The target is a nucleotidyltransferase domain-containing protein from Phascolarctobacterium, and the sequence used here may be just one domain of it. The binding site spans strands bearing acidic and hydrophobic side chains, along with the neighbouring helices and loops. The binder is a 113-residue nanobody.

Target sequence: MRTNLQENQEIEKLKECIVKALNPTKIYLFGSFAEGKQKEDSDFDFYVVMQDNTDERMVSLTTKAYKAIMGIGNRAVDIIVNKEHRFNSRKNLNLTVENEVARKGVLVYGK

Starting nanobody: QVQLQESGGGLVQPGGSLRLSCAASGTDYIIVRMGWYRQAPGKERELVASIALFGSTKYAESVEGRFTISRDNVKNTLYLQMNSLKPEDTAMYYCRDRYYRSWGQGTQVTVSS

The predicted pose of the binder on its target:
């Protein structure tokens, strides 16, 4: 990951807001920023992993995440929210977003 | 596994309009970013427009001002309003879920007199 100071501050702020809103187990940054290929108009791409026993629907959690980051920076942000079993079952399959995240993503929150 | 079904293509005269739809089914996860792509004979597929869950859009320069992408998150449906159609817009149009990389079967748009 090759990011400048302003990008790092934005990523950290976005990550903190998502953590407060969702209490996830992990957050990965992926896509162009994780690979150091970002351009001026590149989106931030986050993959958020929730505990399997989460009672809320993924649609509701995704909405919460987007609301929590409202007004932070001017860059577009895409947020994918899934349970751990879905992430784990797909991360070793070719051509999945979970495989991309597992191989090329940067863990920005959690273990 | 998400399934995508495009509709709304057809034959139209230059200057005319069409509205494409793409219905997504077979999933209980949210589709964060969807896009319309097109492929003319002998050319590669190209992005026409994309839209994020809460409305951030991008357009190819060749369609900006003439095409409008929108989505209905309740129906899980993507739309492309195509106005001021030109013969060079003739192509098979596909919708795609960017992150789960599903493709539909496409809908043909033909613009000719």

All the structures and effects described here are computational predictions, evaluated at the interface rather than measured. Residues are numbered sequentially along each chain, not by an antibody scheme. Each step mutates the best design so far and is compared with it.

The first step is Ile30→Val in the nanobody's CDR1, where the isoleucine rests against Val59 and Thr62 on a target helix. The mutation is predicted to improve binding and is carried forward. Valine contacts the target's Met58 and Val59, while binder Arg98 loses a salt bridge to target Asp45. Being one carbon shorter, valine may fit more easily against the helix.

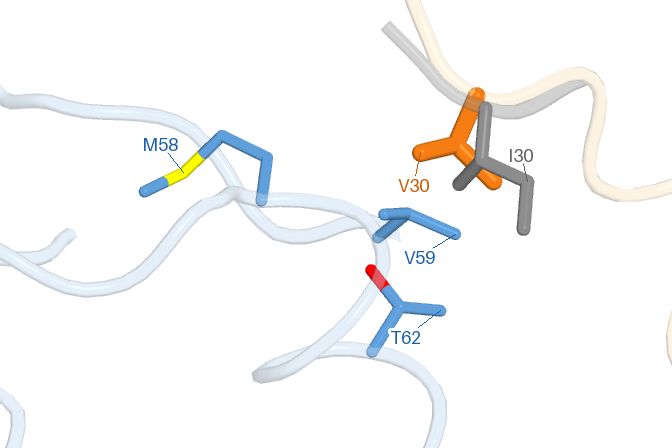
Ile30→Val beside target Met58, Val59 and Thr62, with the old side chain in gray, the new one in orange and the target's residues in blue. Here and below, any dashes link polar atoms that lie close in one sampled model; the description keeps to bonds found in a majority of the models.

Next comes Phe54→Tyr/Arg98→Lys. Phe54, in CDR2, lies against the target's Thr63 and Tyr66, while Arg98, in CDR3, now has no stable partner. Together they are predicted to improve binding, and both are kept. Tyr54 preserves the ring's contacts and adds a hydrogen bond to Thr63, while Lys98 only grazes target Asp43 and Asp78. The new hydroxyl is a plausible explanation, but neither mutation can be credited alone.

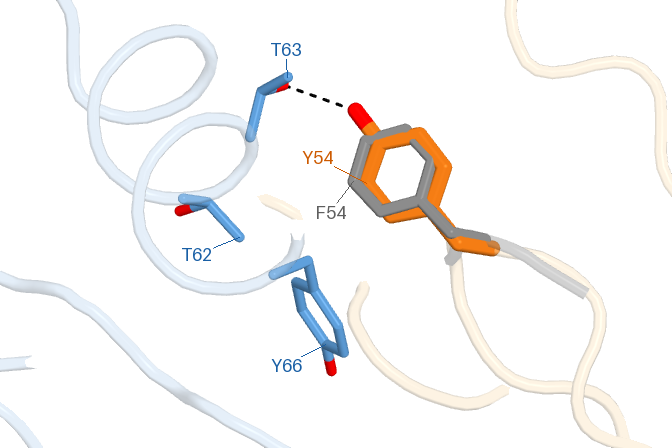
Phe54→Tyr with target Thr62, Thr63 and Tyr66.

Val32→Pro alters a CDR1 residue that sits on the target strand carrying Asp78, Ile79 and Ile80. Proline is predicted to impair binding, so valine stays. Of those contacts only Ile80 survives, and new ones elsewhere, including a salt bridge from binder Lys98 to Asp78, do not compensate. Proline's ring probably covers the strand less well than a branched side chain, and it may also constrain the loop.

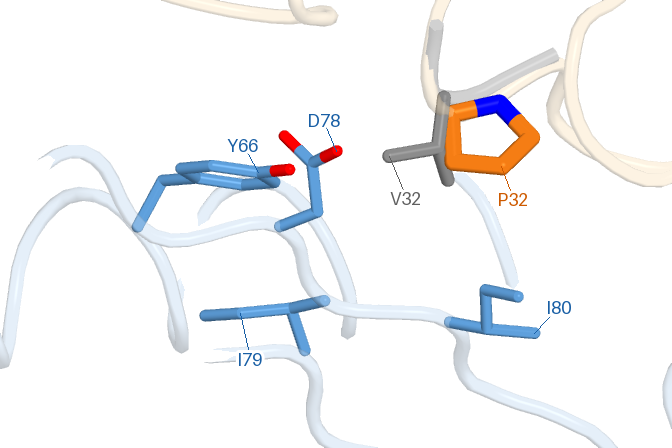
Val32→Pro with target Tyr66, Asp78, Ile79 and Ile80.

Arg33→His/Lys58→Thr changes two basic residues. Arg33, in CDR1, forms salt bridges with target Asp43 and Asp78. Lys58, in CDR2, pairs with Asp43 and hydrogen-bonds to the backbone of target Asp41. The combination is predicted to impair binding and is dropped. His33 manages a hydrogen bond to Asp78, and Thr58 finds no lasting partner. Removing positive charge opposite an acidic patch is the likely cost, though each mutation's share is unknown.

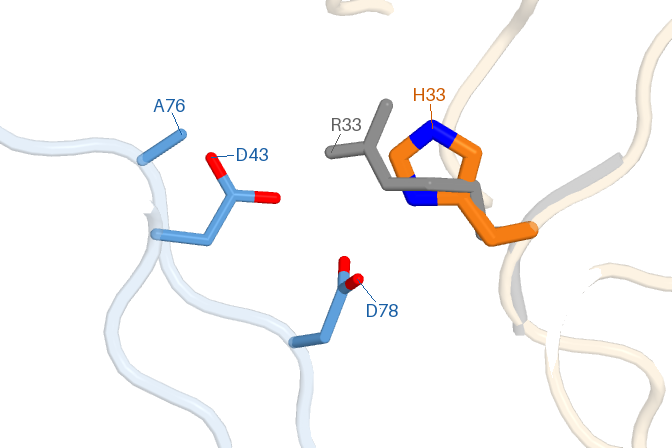
Arg33→His with target Asp43, Ala76 and Asp78.

The following step is Val32→Leu/Tyr99→Gly. Val32 covers the target's Asp78 to Ile80. Tyr99, in CDR3, nestles among target Phe30, Asp78, Ile80 and Val97, and hydrogen-bonds to Asp45 and Asp78. This pair is predicted to impair binding severely. The nanobody can no longer be placed reliably on the target, so there are no new contacts to interpret. Losing the tyrosine could well be enough, but leucine may contribute.

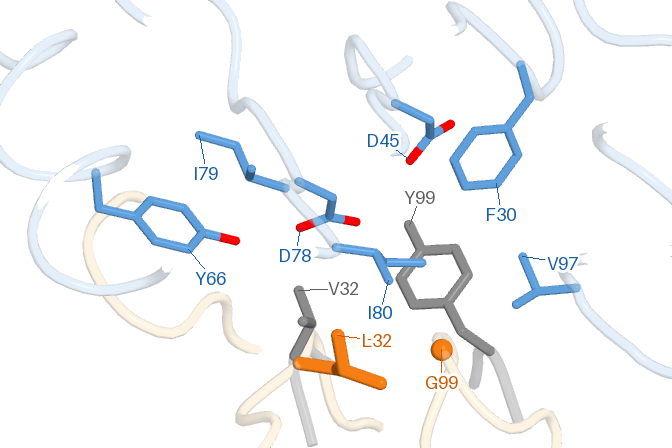
Tyr99→Gly and Val32→Leu with target Phe30, Asp45, Tyr66, Asp78, Ile79, Ile80 and Val97.

Tyr99→Asp changes that same tyrosine alone, replacing the ring that lies between the target's hydrophobic side chains and its aspartates. It too is predicted to impair binding greatly, and again no dependable binding arrangement emerges. Aspartate offers little nonpolar surface, and its negative charge would probably be repelled by target Asp45 and Asp78.

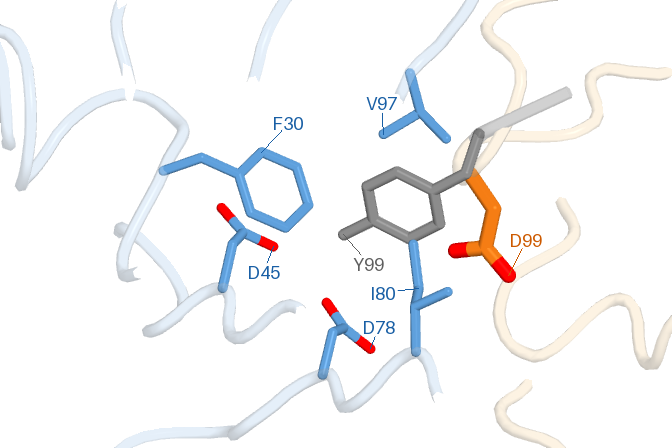
Tyr99→Asp with target Phe30, Asp45, Asp78, Ile80 and Val97.

Val30→Tyr returns to CDR1, where the valine currently touches target Met58, Val59 and Thr62. The larger residue is predicted to impair binding and is not kept. Tyrosine contacts only Val59, and nearby the binder loses a salt bridge from its Asp28 to target Arg86, as well as the contact between its Val32 and target Ile79. With valine also preferred to isoleucine, the helix seems to leave room for only a compact side chain.

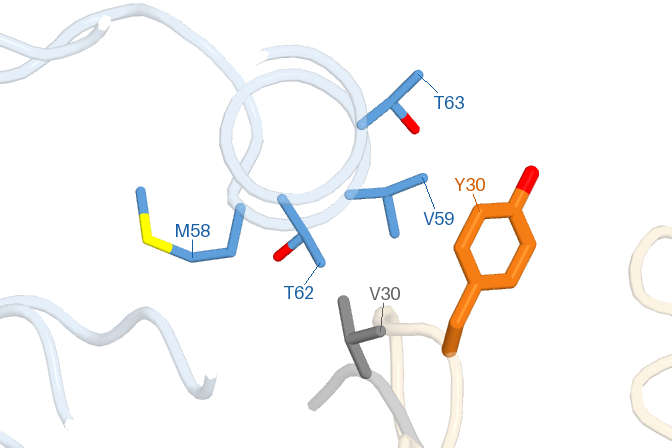
Val30→Tyr with target Met58, Val59, Thr62 and Thr63.

Tyr99→Thr puts a short side chain with a hydroxyl in place of the ring that spans target Phe30, Ile80 and Val97 and bonds to Asp45 and Asp78. The mutation is predicted to impair binding heavily. Threonine reaches only Ile80, and the neighbouring binder residues Tyr100 and Arg101 lose contacts too. A hydroxyl apparently helps little without the ring to position it, and Tyr99 may also steady the rest of CDR3.

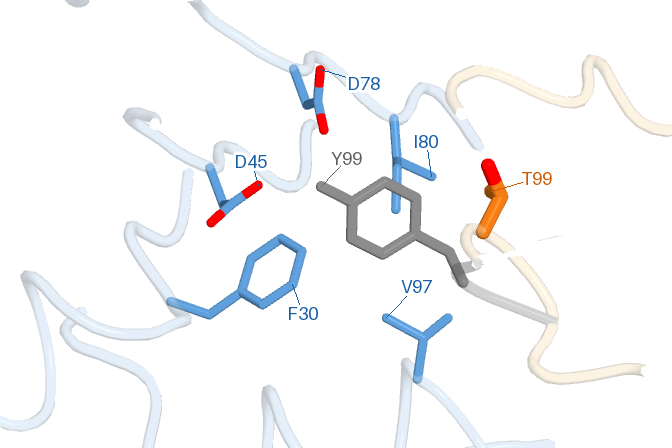
Tyr99→Thr with target Phe30, Asp45, Asp78, Ile80 and Val97.

One position along is Tyr100→Asn. This tyrosine hydrogen-bonds to target Asn82 and Glu98 and leans against Arg90 and Val97. Binding is predicted to stay about the same, and the best design so far is retained. Asparagine merely brushes target Arg86 and Arg90, and binder Lys58 loses its hydrogen bond to target Asp41. The contacts do not explain this tolerance, a reminder that a well-connected residue can still be replaceable.

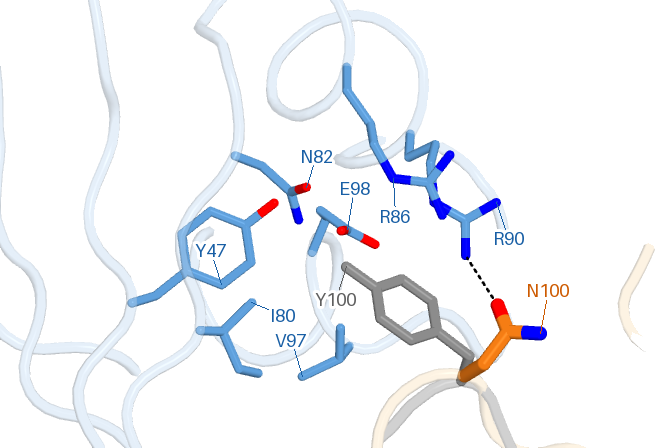
Tyr100→Asn with target Tyr47, Ile80, Asn82, Arg86, Arg90, Val97 and Glu98.

Arg33→Lys exchanges one positive side chain for another, where the arginine pairs with target Asp43 and Asp78 and also lies against the latter. The swap is predicted to impair binding. Lysine keeps both salt bridges but loses the close packing with Asp78, and binder Val32 loses touch with target Ile79. Charge therefore seems to be only part of the requirement: arginine's broad, flat guanidinium group may fit the aspartates better than lysine's small amine.

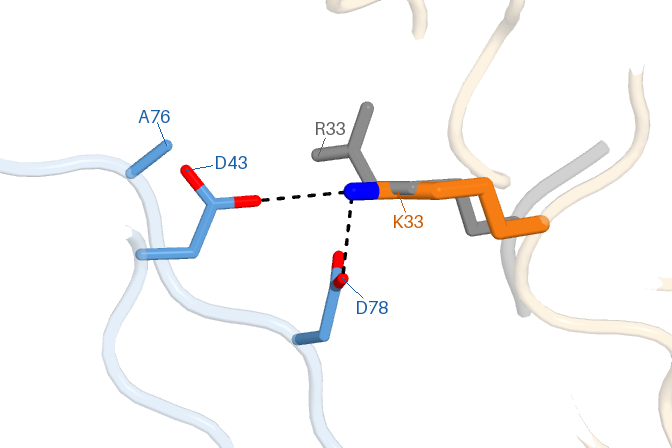
Arg33→Lys with target Asp43, Ala76 and Asp78.

Tyr100→Val revisits the tyrosine that meets target Asn82, Arg90, Val97 and Glu98. Valine is predicted to impair binding, so it is set aside. It makes no persistent contact, and binder Arg101 loses its hydrogen bond to the backbone of target Leu95. Since asparagine is tolerated, the missing ring is unlikely to be the whole reason. These largely polar surroundings may prefer a polar residue, or valine's branching near the backbone may disturb the loop.

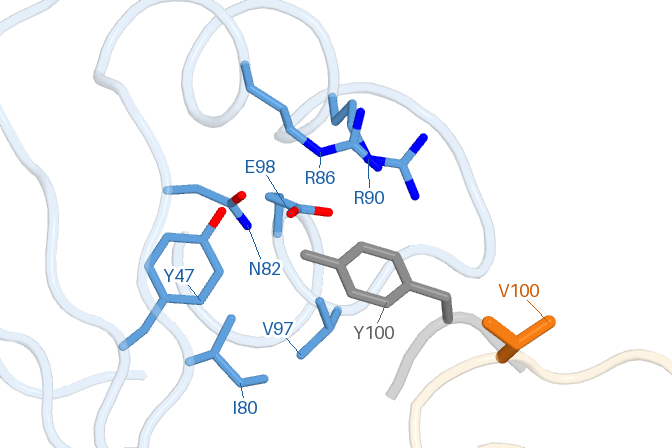
Tyr100→Val with target Tyr47, Ile80, Asn82, Arg86, Arg90, Val97 and Glu98.

Tyr54→Phe/Tyr99→Pro removes both the hydroxyl that bonds to target Thr63 and the ring lodged by target Phe30, Asp45, Asp78, Ile80 and Val97. The pair is predicted to leave binding roughly unchanged and is not adopted. The nanobody shifts on the target. Phe54 touches target Thr63, Tyr66 and Lys67, Pro99 rests on Asp78 and Ile80, and binder Lys98 gains salt bridges to Asp43 and Asp78, while several CDR1 contacts disappear. The altered placement may offset the losses, so this says little about either mutation alone.

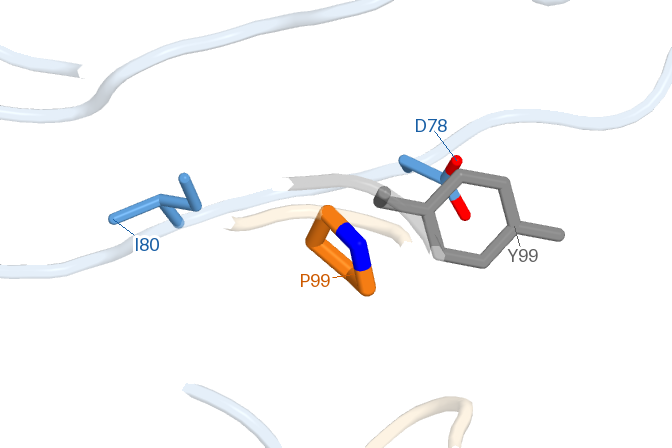
Tyr99→Pro with target Asp78 and Ile80, the old binder overlaid on the new pose.

Arg33→Gly removes the side chain that links target Asp43 and Asp78. This is predicted to impair binding sharply. Glycine has no stable contact with the target, and although binder Lys98 takes up salt bridges to both aspartates, binder Val30 and Arg101 each lose an interaction. As with lysine at position 33, supplying the charge another way appears not to replace arginine's fit. Glycine may also loosen CDR1.

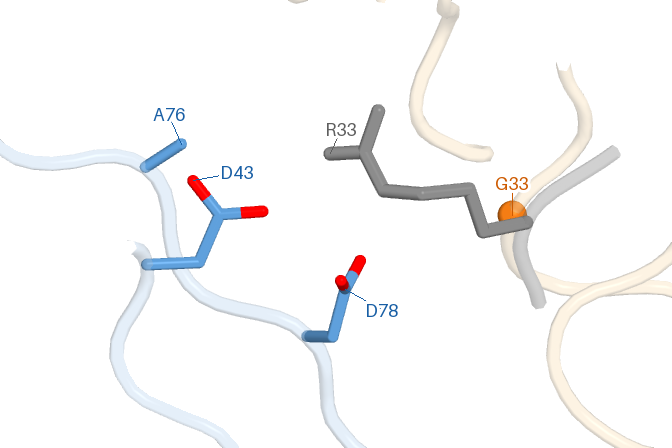
Arg33→Gly with target Asp43, Ala76 and Asp78.

Arg101→Leu changes a CDR3 residue that forms a salt bridge with target Glu100 and hydrogen-bonds to the backbone of target Leu95 and Thr96. Leucine is predicted to impair binding and is discarded. It holds on to none of these partners, presumably because a hydrocarbon side chain can neither balance the glutamate's charge nor donate hydrogen bonds.

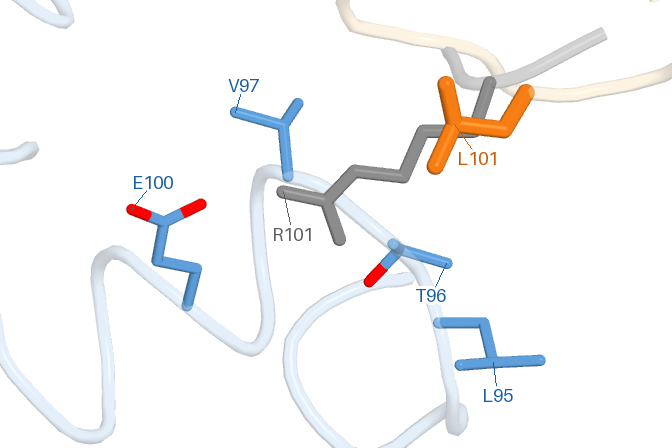
Arg101→Leu with target Leu95, Thr96, Val97 and Glu100.

Val32→Ala shortens the side chain lying across target Asp78, Ile79 and Ile80. Small as it is, the change is predicted to impair binding substantially. Alanine makes only glancing contact with target Tyr66, Ile79 and Ile80, and binder Arg101 loses its bond to target Leu95. Read alongside proline, this suggests that valine's two methyl groups fill a space against the strand that neither replacement covers.

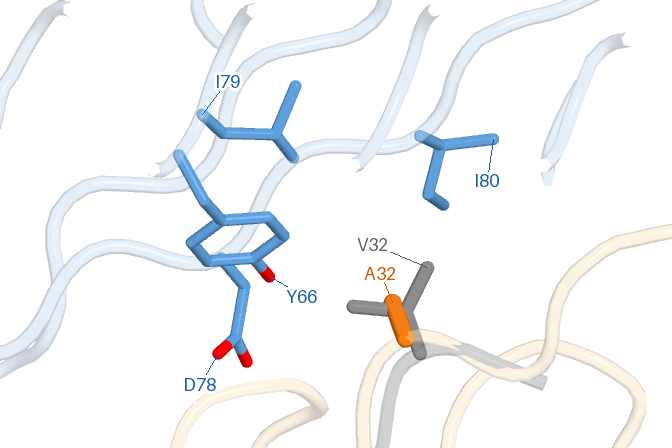
Val32→Ala with target Tyr66, Asp78, Ile79 and Ile80.

Tyr99→Pro now appears by itself, with binder Tyr54 intact, replacing the ring that contacts target Phe30, Asp45, Asp78, Ile80 and Val97. It is predicted to impair binding by a large margin. Proline touches Asp78 and Ile80 without the hydrogen bonds, and binder Val32 slips off those same residues. New salt bridges from binder Lys98 do not make up the loss. The earlier tolerance of proline thus seems to depend on Phe54 and the shifted placement, although the contacts do not show clearly why.

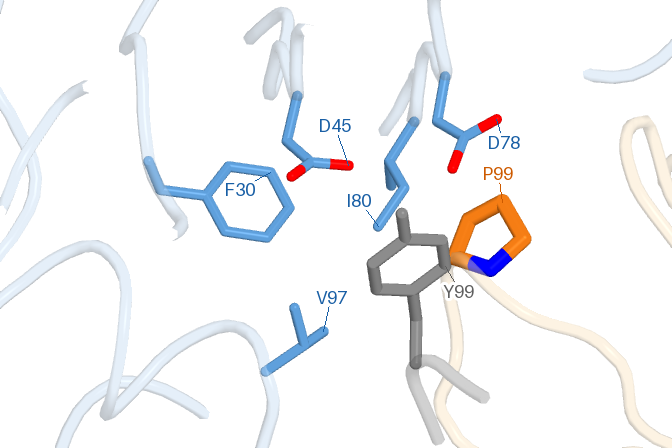
Tyr99→Pro with target Phe30, Asp45, Asp78, Ile80 and Val97.

Ala52→Gly removes a methyl group from a CDR2 residue that only skims target Asp78. The mutation is predicted to improve binding and is carried forward. Glycine's own contact is just as faint, but binder Tyr99 now also presses against target Asp45, while binder Val30 loses touch with target Met58. The benefit is probably indirect, with extra room or backbone freedom letting nearby residues settle.

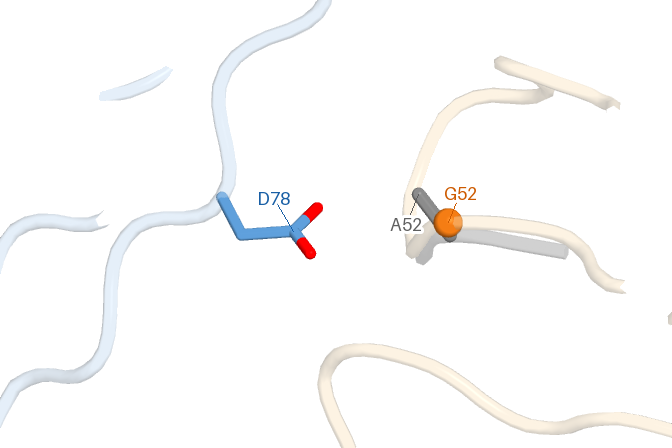
Ala52→Gly with target Asp78.

The best design overall carries Ile30→Val/Ala52→Gly/Phe54→Tyr/Arg98→Lys. Together these mutations are predicted to improve binding greatly over the starting nanobody, though confidence in the modelled interface is only moderate.

Final nanobody: QVQLQESGGGLVQPGGSLRLSCAASGTDYVIVRMGWYRQAPGKERELVASIGLYGSTKYAESVEGRFTISRDNVKNTLYLQMNSLKPEDTAMYYCRDKYYRSWGQGTQVTVSS

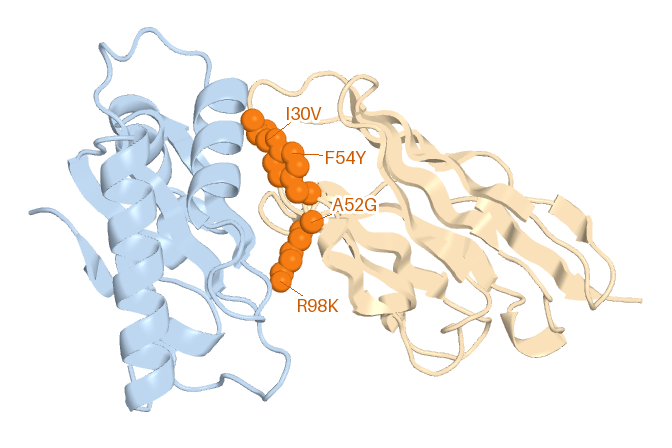
The whole final complex, with the target in pale blue, the binder in pale orange and the side chains that differ from the start as orange spheres.

For this target, the predictions favor an interface built around binder positions 32, 33 and 99. Valine at 32 covers the strand at target Asp78 and Ile80, and arginine at 33 pairs with target Asp43 and Asp78, where even lysine falls short. Tyrosine at 99 offers a ring to the target's hydrophobic residues and hydrogen bonds to its aspartates. Every single replacement tried there is costly, and proline is tolerated only alongside Phe54 in a shifted complex.

Around that core, the predictions favor a compact valine at binder position 30, glycine at 52, and arginine at 101 facing target Glu100. Tyr54 and Lys98 are supported as a pair, Lys58 complements the acidic loop but is never tested alone, and position 100 accepts tyrosine or asparagine more readily than valine. The changes they disfavor are bulk at 30, alanine or proline at 32, a small or acidic residue at 99, and loss of the arginines that meet the target's carboxylates.